Side-chain replacements in an antibody against a TetR regulator

Our target is the TetR transcriptional regulator CgmR-like C-terminal domain-containing protein from Collimonas pratensis.

Target sequence: MVVAMIDDMFEHTRSLVEQAIKMEKDVPNTILRSMVRLTADVSGRMKDFSQGLFQSAVAEEPRVIEPFSQFYGDYWAKIVEEAQDPVRALMIWTSVEGLILLDSYKPPPYTHEQRNALVELLLVEATHA

Starting antibody Fv, with heavy (HC) and light (LC) chains each numbered sequentially: VH: QVQLLESGAVLARPGTSVKISCKASGFDFTAFYLHWVKQRPGQGLEWIGGNLPFNNNQMYDPKFQGRVTITADTSTSTVFMELSSLRSEDTAVYYCARIFEPPTSYWGQGTLVTVSS VL: DIQMTQSPSSLSASVGDRVTITCKASQDIVNFLSWYQQKPEKAPKSLIYYAYNLADGVPSRFSGSGSGTDYTLTISSLQPEDFATYYCLQLFDLPFTFGGGTKVEIK

Modelled complex:
Amino acid sequence: MVVAMIDDMFEHTRSLVEQAIKMEKDVPNTILRSMVRLTADVSGRMKDFSQGLFQSAVAEEPRVIEPFSQFYGDYWAKIVEEAQDPVRALMIWTSVEGLILLDSYKPPPYTHEQRNALVELLLVEATHA
Amino acid sequence: QVQLLESGAVLARPGTSVKISCKASGFDFTAFYLHWVKQRPGQGLEWIGGNLPFNNNQMYDPKFQGRVTITADTSTSTVFMELSSLRSEDTAVYYCARIFEPPTSYWGQGTLVTVSS
Amino acid sequence: DIQMTQSPSSLSASVGDRVTITCKASQDIVNFLSWYQQKPEKAPKSLIYYAYNLADGVPSRFSGSGSGTDYTLTISSLQPEDFATYYCLQLFDLPFTFGGGTKVEIK
């Protein structure tokens, strides 16, 4: 049940990333740029499942880790293959994941202005990675 | 503070071309799509096309393809829209905008192009 | 091309009313929908991005909802400054397409 819901969320996220790839044909680092853009969806279903449900679901059903591992493994391999500087790509990816995590805090440790500035910087870094 | 500053109003004759500009400041020009949006007097908004200056990645509505070219000059942080074979229905306000990239949009002030004989 | 059918095309409402505006896409747009407000002689202003997320500086009386093909902008308590025309825009597939607009008039 929970594993199937998590799989559906990641399929939704895959469709968003694949749409970006379609639009940005011949633009390097499109997957990484898409991940940065998705941080703007602070009310997104993906964020809810990546934090609240993951922690709760792992306690109830350890097999829920597998969809997360598959999702990140698939995209990380593609990002590394595409990037000129894979360590910079890792920095950007971990910053994206950090934003998603820290957005769930009440309050988050940053202002709206700081968050927006970071997202803009991450998009610039992803473009040139 | 992001700013998009468009060029001034243009009066043109049918069959000619117009080239209008949008100068960007306050962000890294190369990393963000800049778009052009048309609005005829008293009418709604219509997307024309966009450009990612990093590699000049261009996208257009097919209705305008063949008559419109959207280019960028990274040395001046300026995006251009050239519209050719002007018709009376091209009379409109043309906005440049950064709208593909969340969390908010930025819009130029609009450029009125008037096509009359 | 993805067709965006926006309704109503216009409405009249009183200050304090709850107003809803809908956009229907001809295919699933996967929440790639933004809402804009435009006042006469002004550039549009962003209200909502990714169907749900309030843009910076936008009052909390504005909210977005929906999924798939059906999306709604809600103004919970209409204010005098909310007199404007509202547009949705799908950003899922090229060409990007606006809805036809909804003119909100205050009685």

All structures and outcomes here are predictions, with no experiment behind them.

We begin with HC I99L, in CDR-H3, where Ile99 has no lasting contact with the target. The variant scores level with the starting design, which remains our reference, the best design so far. Leu99 makes no lasting contact either, so the target probably sees little difference.

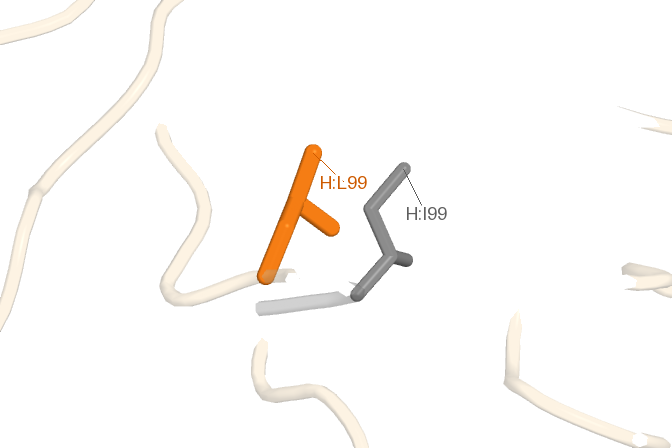
HC I99L, with the old side chain gray and the new one orange; target residues, blue in close-ups, are too distant to be drawn here. Dashes in these pictures mark polar contacts in a single prediction; the text goes by what most predictions agree on, which may be fewer bonds.

Next comes LC N31D, in CDR-L1, where Asn31 has no regular partner on the target. This replacement is predicted to strengthen binding, and the variant becomes the reference. Asp31 forms a salt bridge with target Arg45, though it also lies near the like charge of target Asp41. The attraction apparently outweighs the repulsion.

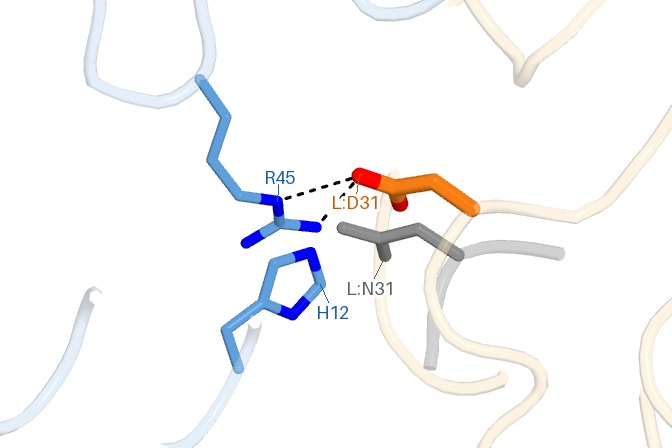
LC N31D, with target His12 and Arg45.

Now we pair HC F32Q with LC N53T. HC Phe32, in CDR-H1, rests against target Glu120, Leu123 and Val124, while LC Asn53, in CDR-L2, hydrogen-bonds to the backbone of target Ala40. The pair scores far below the reference and is dropped. The modelled complex is too uncertain for us to read new contacts. Losing an aromatic ring from a largely hydrophobic patch is a plausible cause, but we cannot separate the two replacements.

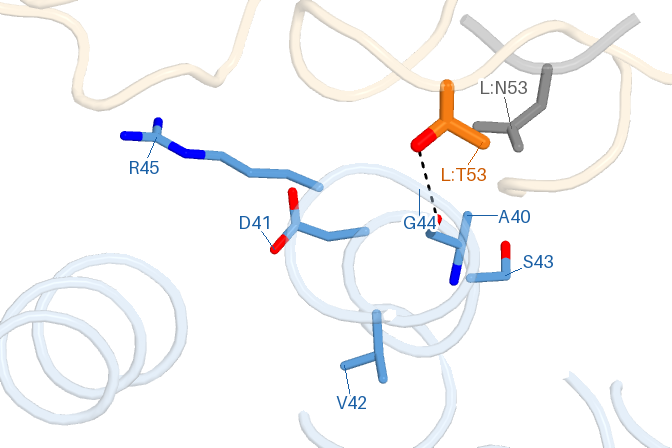
LC N53T, with the target stretch from Ala40 to Arg45.

The following step combines HC F54Y and LC Y49M. HC Phe54, in CDR-H2, lies against target Pro28, Thr127 and His128, and the framework residue LC Tyr49 touches target Ala40. The calculation has no real preference, so the reference stands. Tyr54 keeps the same partners, while Met49 loses steady contact, suggesting that the touch on target Ala40 contributes little.

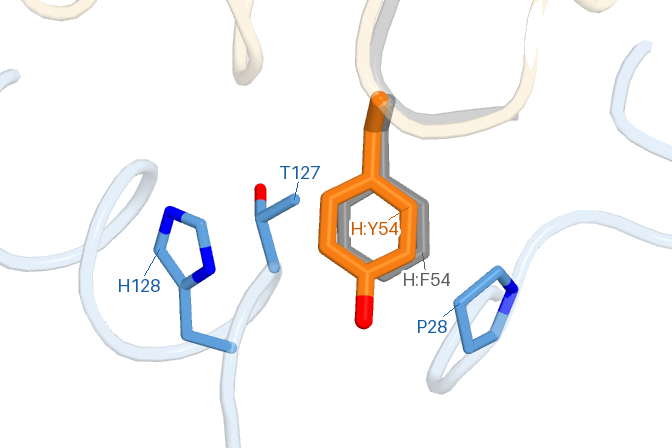
HC F54Y, with target Pro28, Thr127 and His128.

Consider HC P102V together with LC D93G. HC Pro102, in CDR-H3, sits against target Arg37 and Ala40, and LC Asp93, in CDR-L3, makes a salt bridge with target Lys22. The result is about even, and neither replacement is kept. Val102 meets target Glu120 instead, and Gly93 only grazes target Gln19. LC Tyr50 and Asn53 pick up hydrogen bonds to the target, so the salt bridge may be either dispensable or compensated.

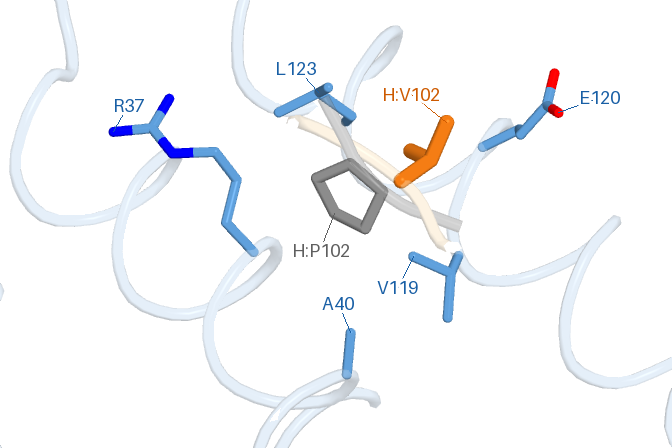
HC P102V, with target Arg37, Ala40, Val119, Glu120 and Leu123.

We turn to HC D28F with LC D93T. HC Asp28, in CDR-H1, touches target Val124 and hydrogen-bonds to target His128, while LC Asp93 pairs with target Lys22. This variant underperforms in silico and is set aside. Thr93 hydrogen-bonds to target Gln19. Phe28 still touches Val124, but the bond to His128 disappears, as does the one from HC Thr30. Since the previous step tolerates losing Asp93, suspicion falls on the bonds to His128, although neither replacement is tested alone.

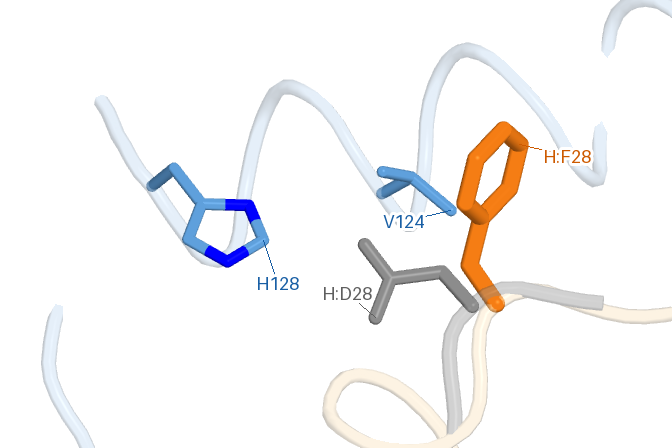
HC D28F, with target Val124 and His128.

Here is HC F54Y by itself, changing the ring that meets target Pro28, Thr127 and His128. Predicted binding is essentially unchanged, and Phe54 stays. Tyrosine covers the same residues, which suggests that the ring does the work and the hydroxyl adds little.

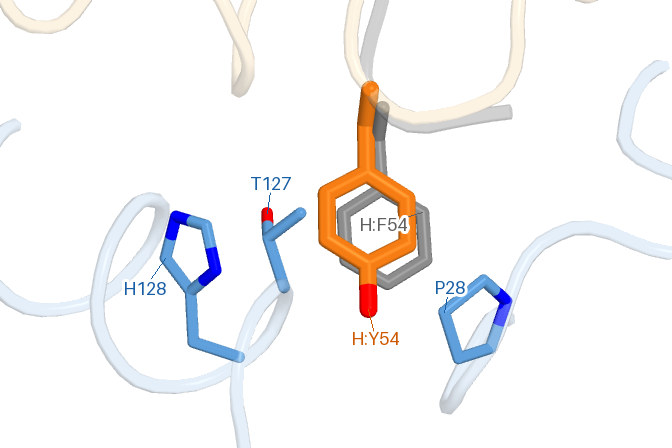
HC F54Y as a single replacement, with target Pro28, Thr127 and His128.

In the same loop we try HC N57K, where Asn57 leans on target Val27. The calculation disfavors it, and we keep the reference. Lys57 retains that contact and even adds a hydrogen bond to the backbone of target Lys25, so the local contacts do not explain the result. Farther away, HC Pro102 and LC Tyr50 lose touch with target Ala40, but that also happens with HC F54Y alone, at no evident cost.

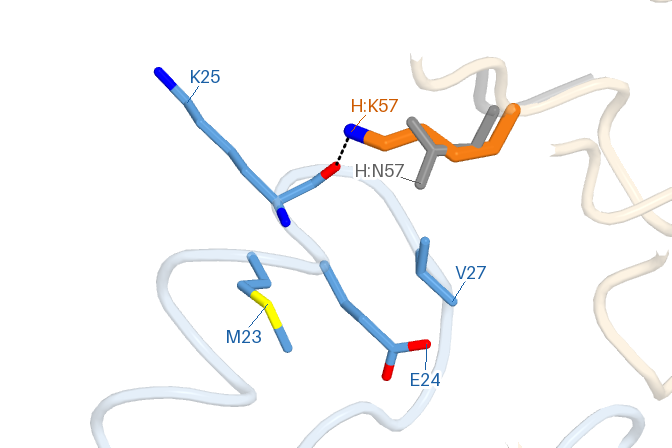
HC N57K, with target Met23, Glu24, Lys25 and Val27.

Our next step joins HC A31S and HC S105G. Ala31, in CDR-H1, makes a backbone hydrogen bond to target Arg33 and nestles against target Val124 and Thr127. Ser105, in CDR-H3, has no steady target partner. The pair outperforms the reference in silico, and both replacements go forward. Ser31 preserves alanine's contacts and adds a hydrogen bond to target His128, while Gly105 stays off the target. A small hydroxyl may suit this spot, but glycine could also help its loop settle, so the credit belongs to the pair.

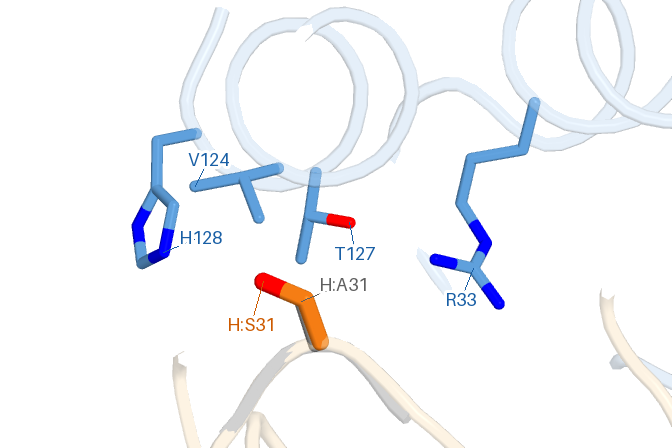
HC A31S, with target Arg33, Val124, Thr127 and His128.

Now take LC V30H and LC Y49F. Val30, in CDR-L1, contacts target His12 and Leu16, and Tyr49 at this point only brushes target Ala40 and Asn116. The variant roughly ties with the reference and is not retained. His30 has the same partners as valine, and Phe49 rests on Ala40, so the interface seems to gain little.

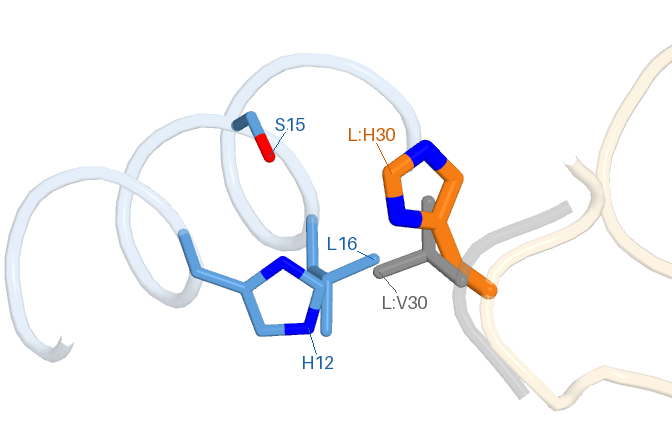
LC V30H, with target His12, Ser15 and Leu16.

Staying in CDR-L1, we combine LC V30F with LC F32P. Val30 touches target His12 and Leu16, and Phe32 also touches Leu16. The calculation favors this variant, making it the new reference. Phe30 spreads across target His12, Ser15 and Leu16 and makes a backbone hydrogen bond to His12, while Pro32 keeps the Leu16 contact. The larger side chain at position 30 probably covers this helix more fully, and proline may shape the loop, but their effects are not separated.

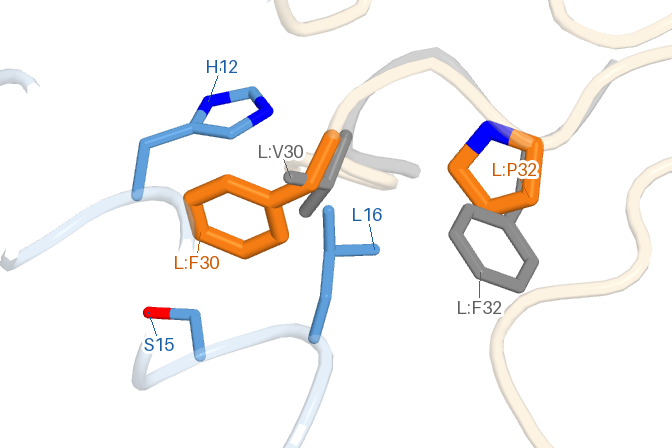
LC V30F and LC F32P, with target His12, Ser15 and Leu16.

Then comes HC E101G with LC F30H. HC Glu101, in CDR-H3, forms a salt bridge with target Arg33 and touches target Leu123, while LC Phe30 has the contacts just described. The pair is predicted to weaken binding greatly, and we discard it. His30 keeps the backbone bond and still meets target Ser15 and Leu16, but Gly101 holds nothing steadily. The antibody shifts, parting HC Phe100 from target Met23 and Arg37 and breaking the hydrogen bond from HC Tyr33 to target Glu24. The lost salt bridge is the likelier cause, though His30 may contribute.

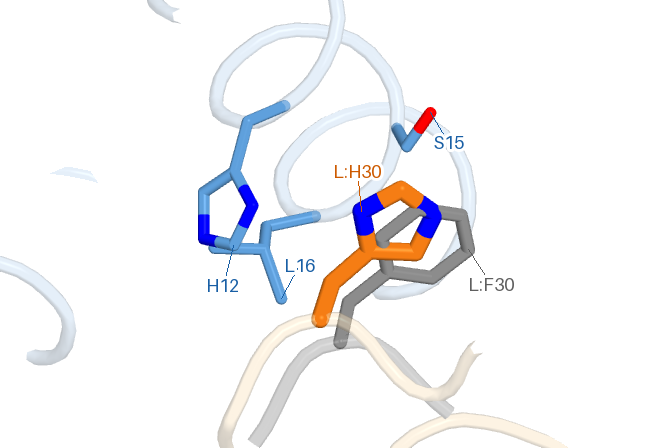
LC F30H, with target His12, Ser15 and Leu16.

With HC P103H, we replace a CDR-H3 proline lying against target Asn116 and Glu120. It scores on a par with the reference, so proline stays. His103 still meets Asn116 and now hydrogen-bonds to Glu120, apparently an even trade of packing for a polar contact.

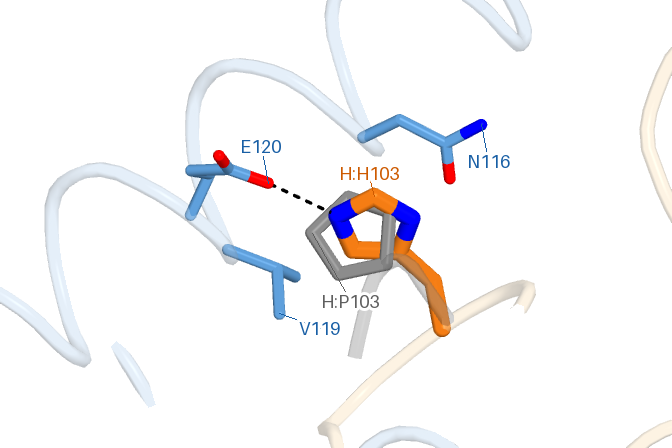
HC P103H, with target Asn116, Val119 and Glu120.

We move to HC L52W with LC Y50D. HC Leu52, in CDR-H2, contacts target Val27 and Arg33, and LC Tyr50, in CDR-L2, covers target Ala40 and Asp41. The calculation strongly disfavors the pair, and the reference holds. Trp52 keeps leucine's partners and also reaches target Thr127, but Asp50 only skims target Arg37 and Ala40. The antibody moves, and HC Thr30, Tyr33 and Asn57 lose contacts. Tryptophan's bulk could be responsible, as could trading a ring for a negative charge near target Asp41.

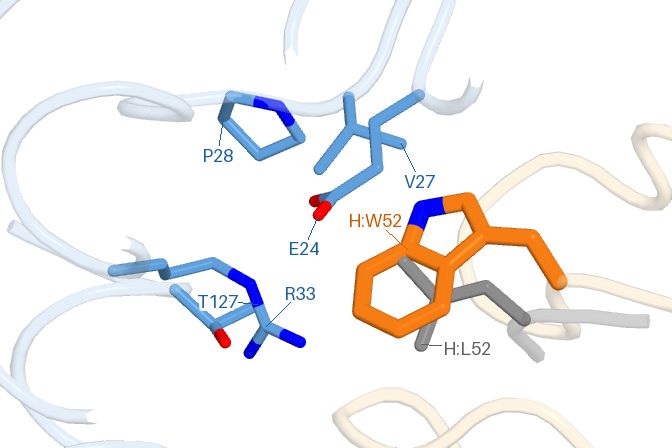
HC L52W, with target Glu24, Val27, Pro28, Arg33 and Thr127.

The best design overall therefore carries HC A31S and S105G, with LC V30F, N31D and F32P. It scores far above the starting antibody, and its interface is modelled with confidence.

Final sequence: VH: QVQLLESGAVLARPGTSVKISCKASGFDFTSFYLHWVKQRPGQGLEWIGGNLPFNNNQMYDPKFQGRVTITADTSTSTVFMELSSLRSEDTAVYYCARIFEPPTGYWGQGTLVTVSS VL: DIQMTQSPSSLSASVGDRVTITCKASQDIFDPLSWYQQKPEKAPKSLIYYAYNLADGVPSRFSGSGSGTDYTLTISSLQPEDFATYYCLQLFDLPFTFGGGTKVEIK

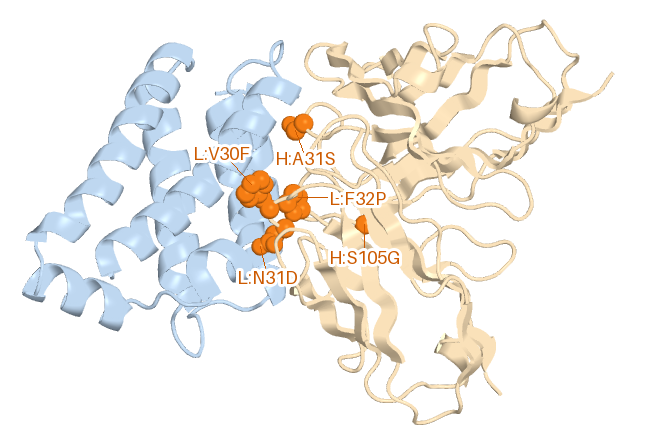
The final complex, with the target pale blue, the antibody pale orange and side chains that differ from the start as orange spheres.

So what does this target want? The predictions favor an interface with aromatic rings on its exposed surfaces: HC Phe32 on target Glu120 and Leu123, phenylalanine or tyrosine at HC 54 by target Pro28 and His128, LC Phe30 along target His12 to Leu16, and LC Tyr50 over target Ala40. They also favor an acid at HC 101 facing target Arg33, and small polar side chains at HC 28, 30 and 31 near target His128. Aspartate at LC 31 is the only gain isolated by a single replacement, while HC Gly105 and LC Pro32 arrive in favored pairs. Neither the salt bridge from LC Asp31 to target Arg45 nor the bond from HC Ser31 to target His128 persists in the final model, so those explanations remain tentative.

HC 99, 102 and 103 and LC 49 appear tolerant of the replacements tried. The predictions argue against lysine at HC 57 and, on evidence from pairs only, against bulky rings at HC 28 or 52, removing the acid at HC 101, and exchanging the rings at HC 32 or LC 50 for smaller polar side chains.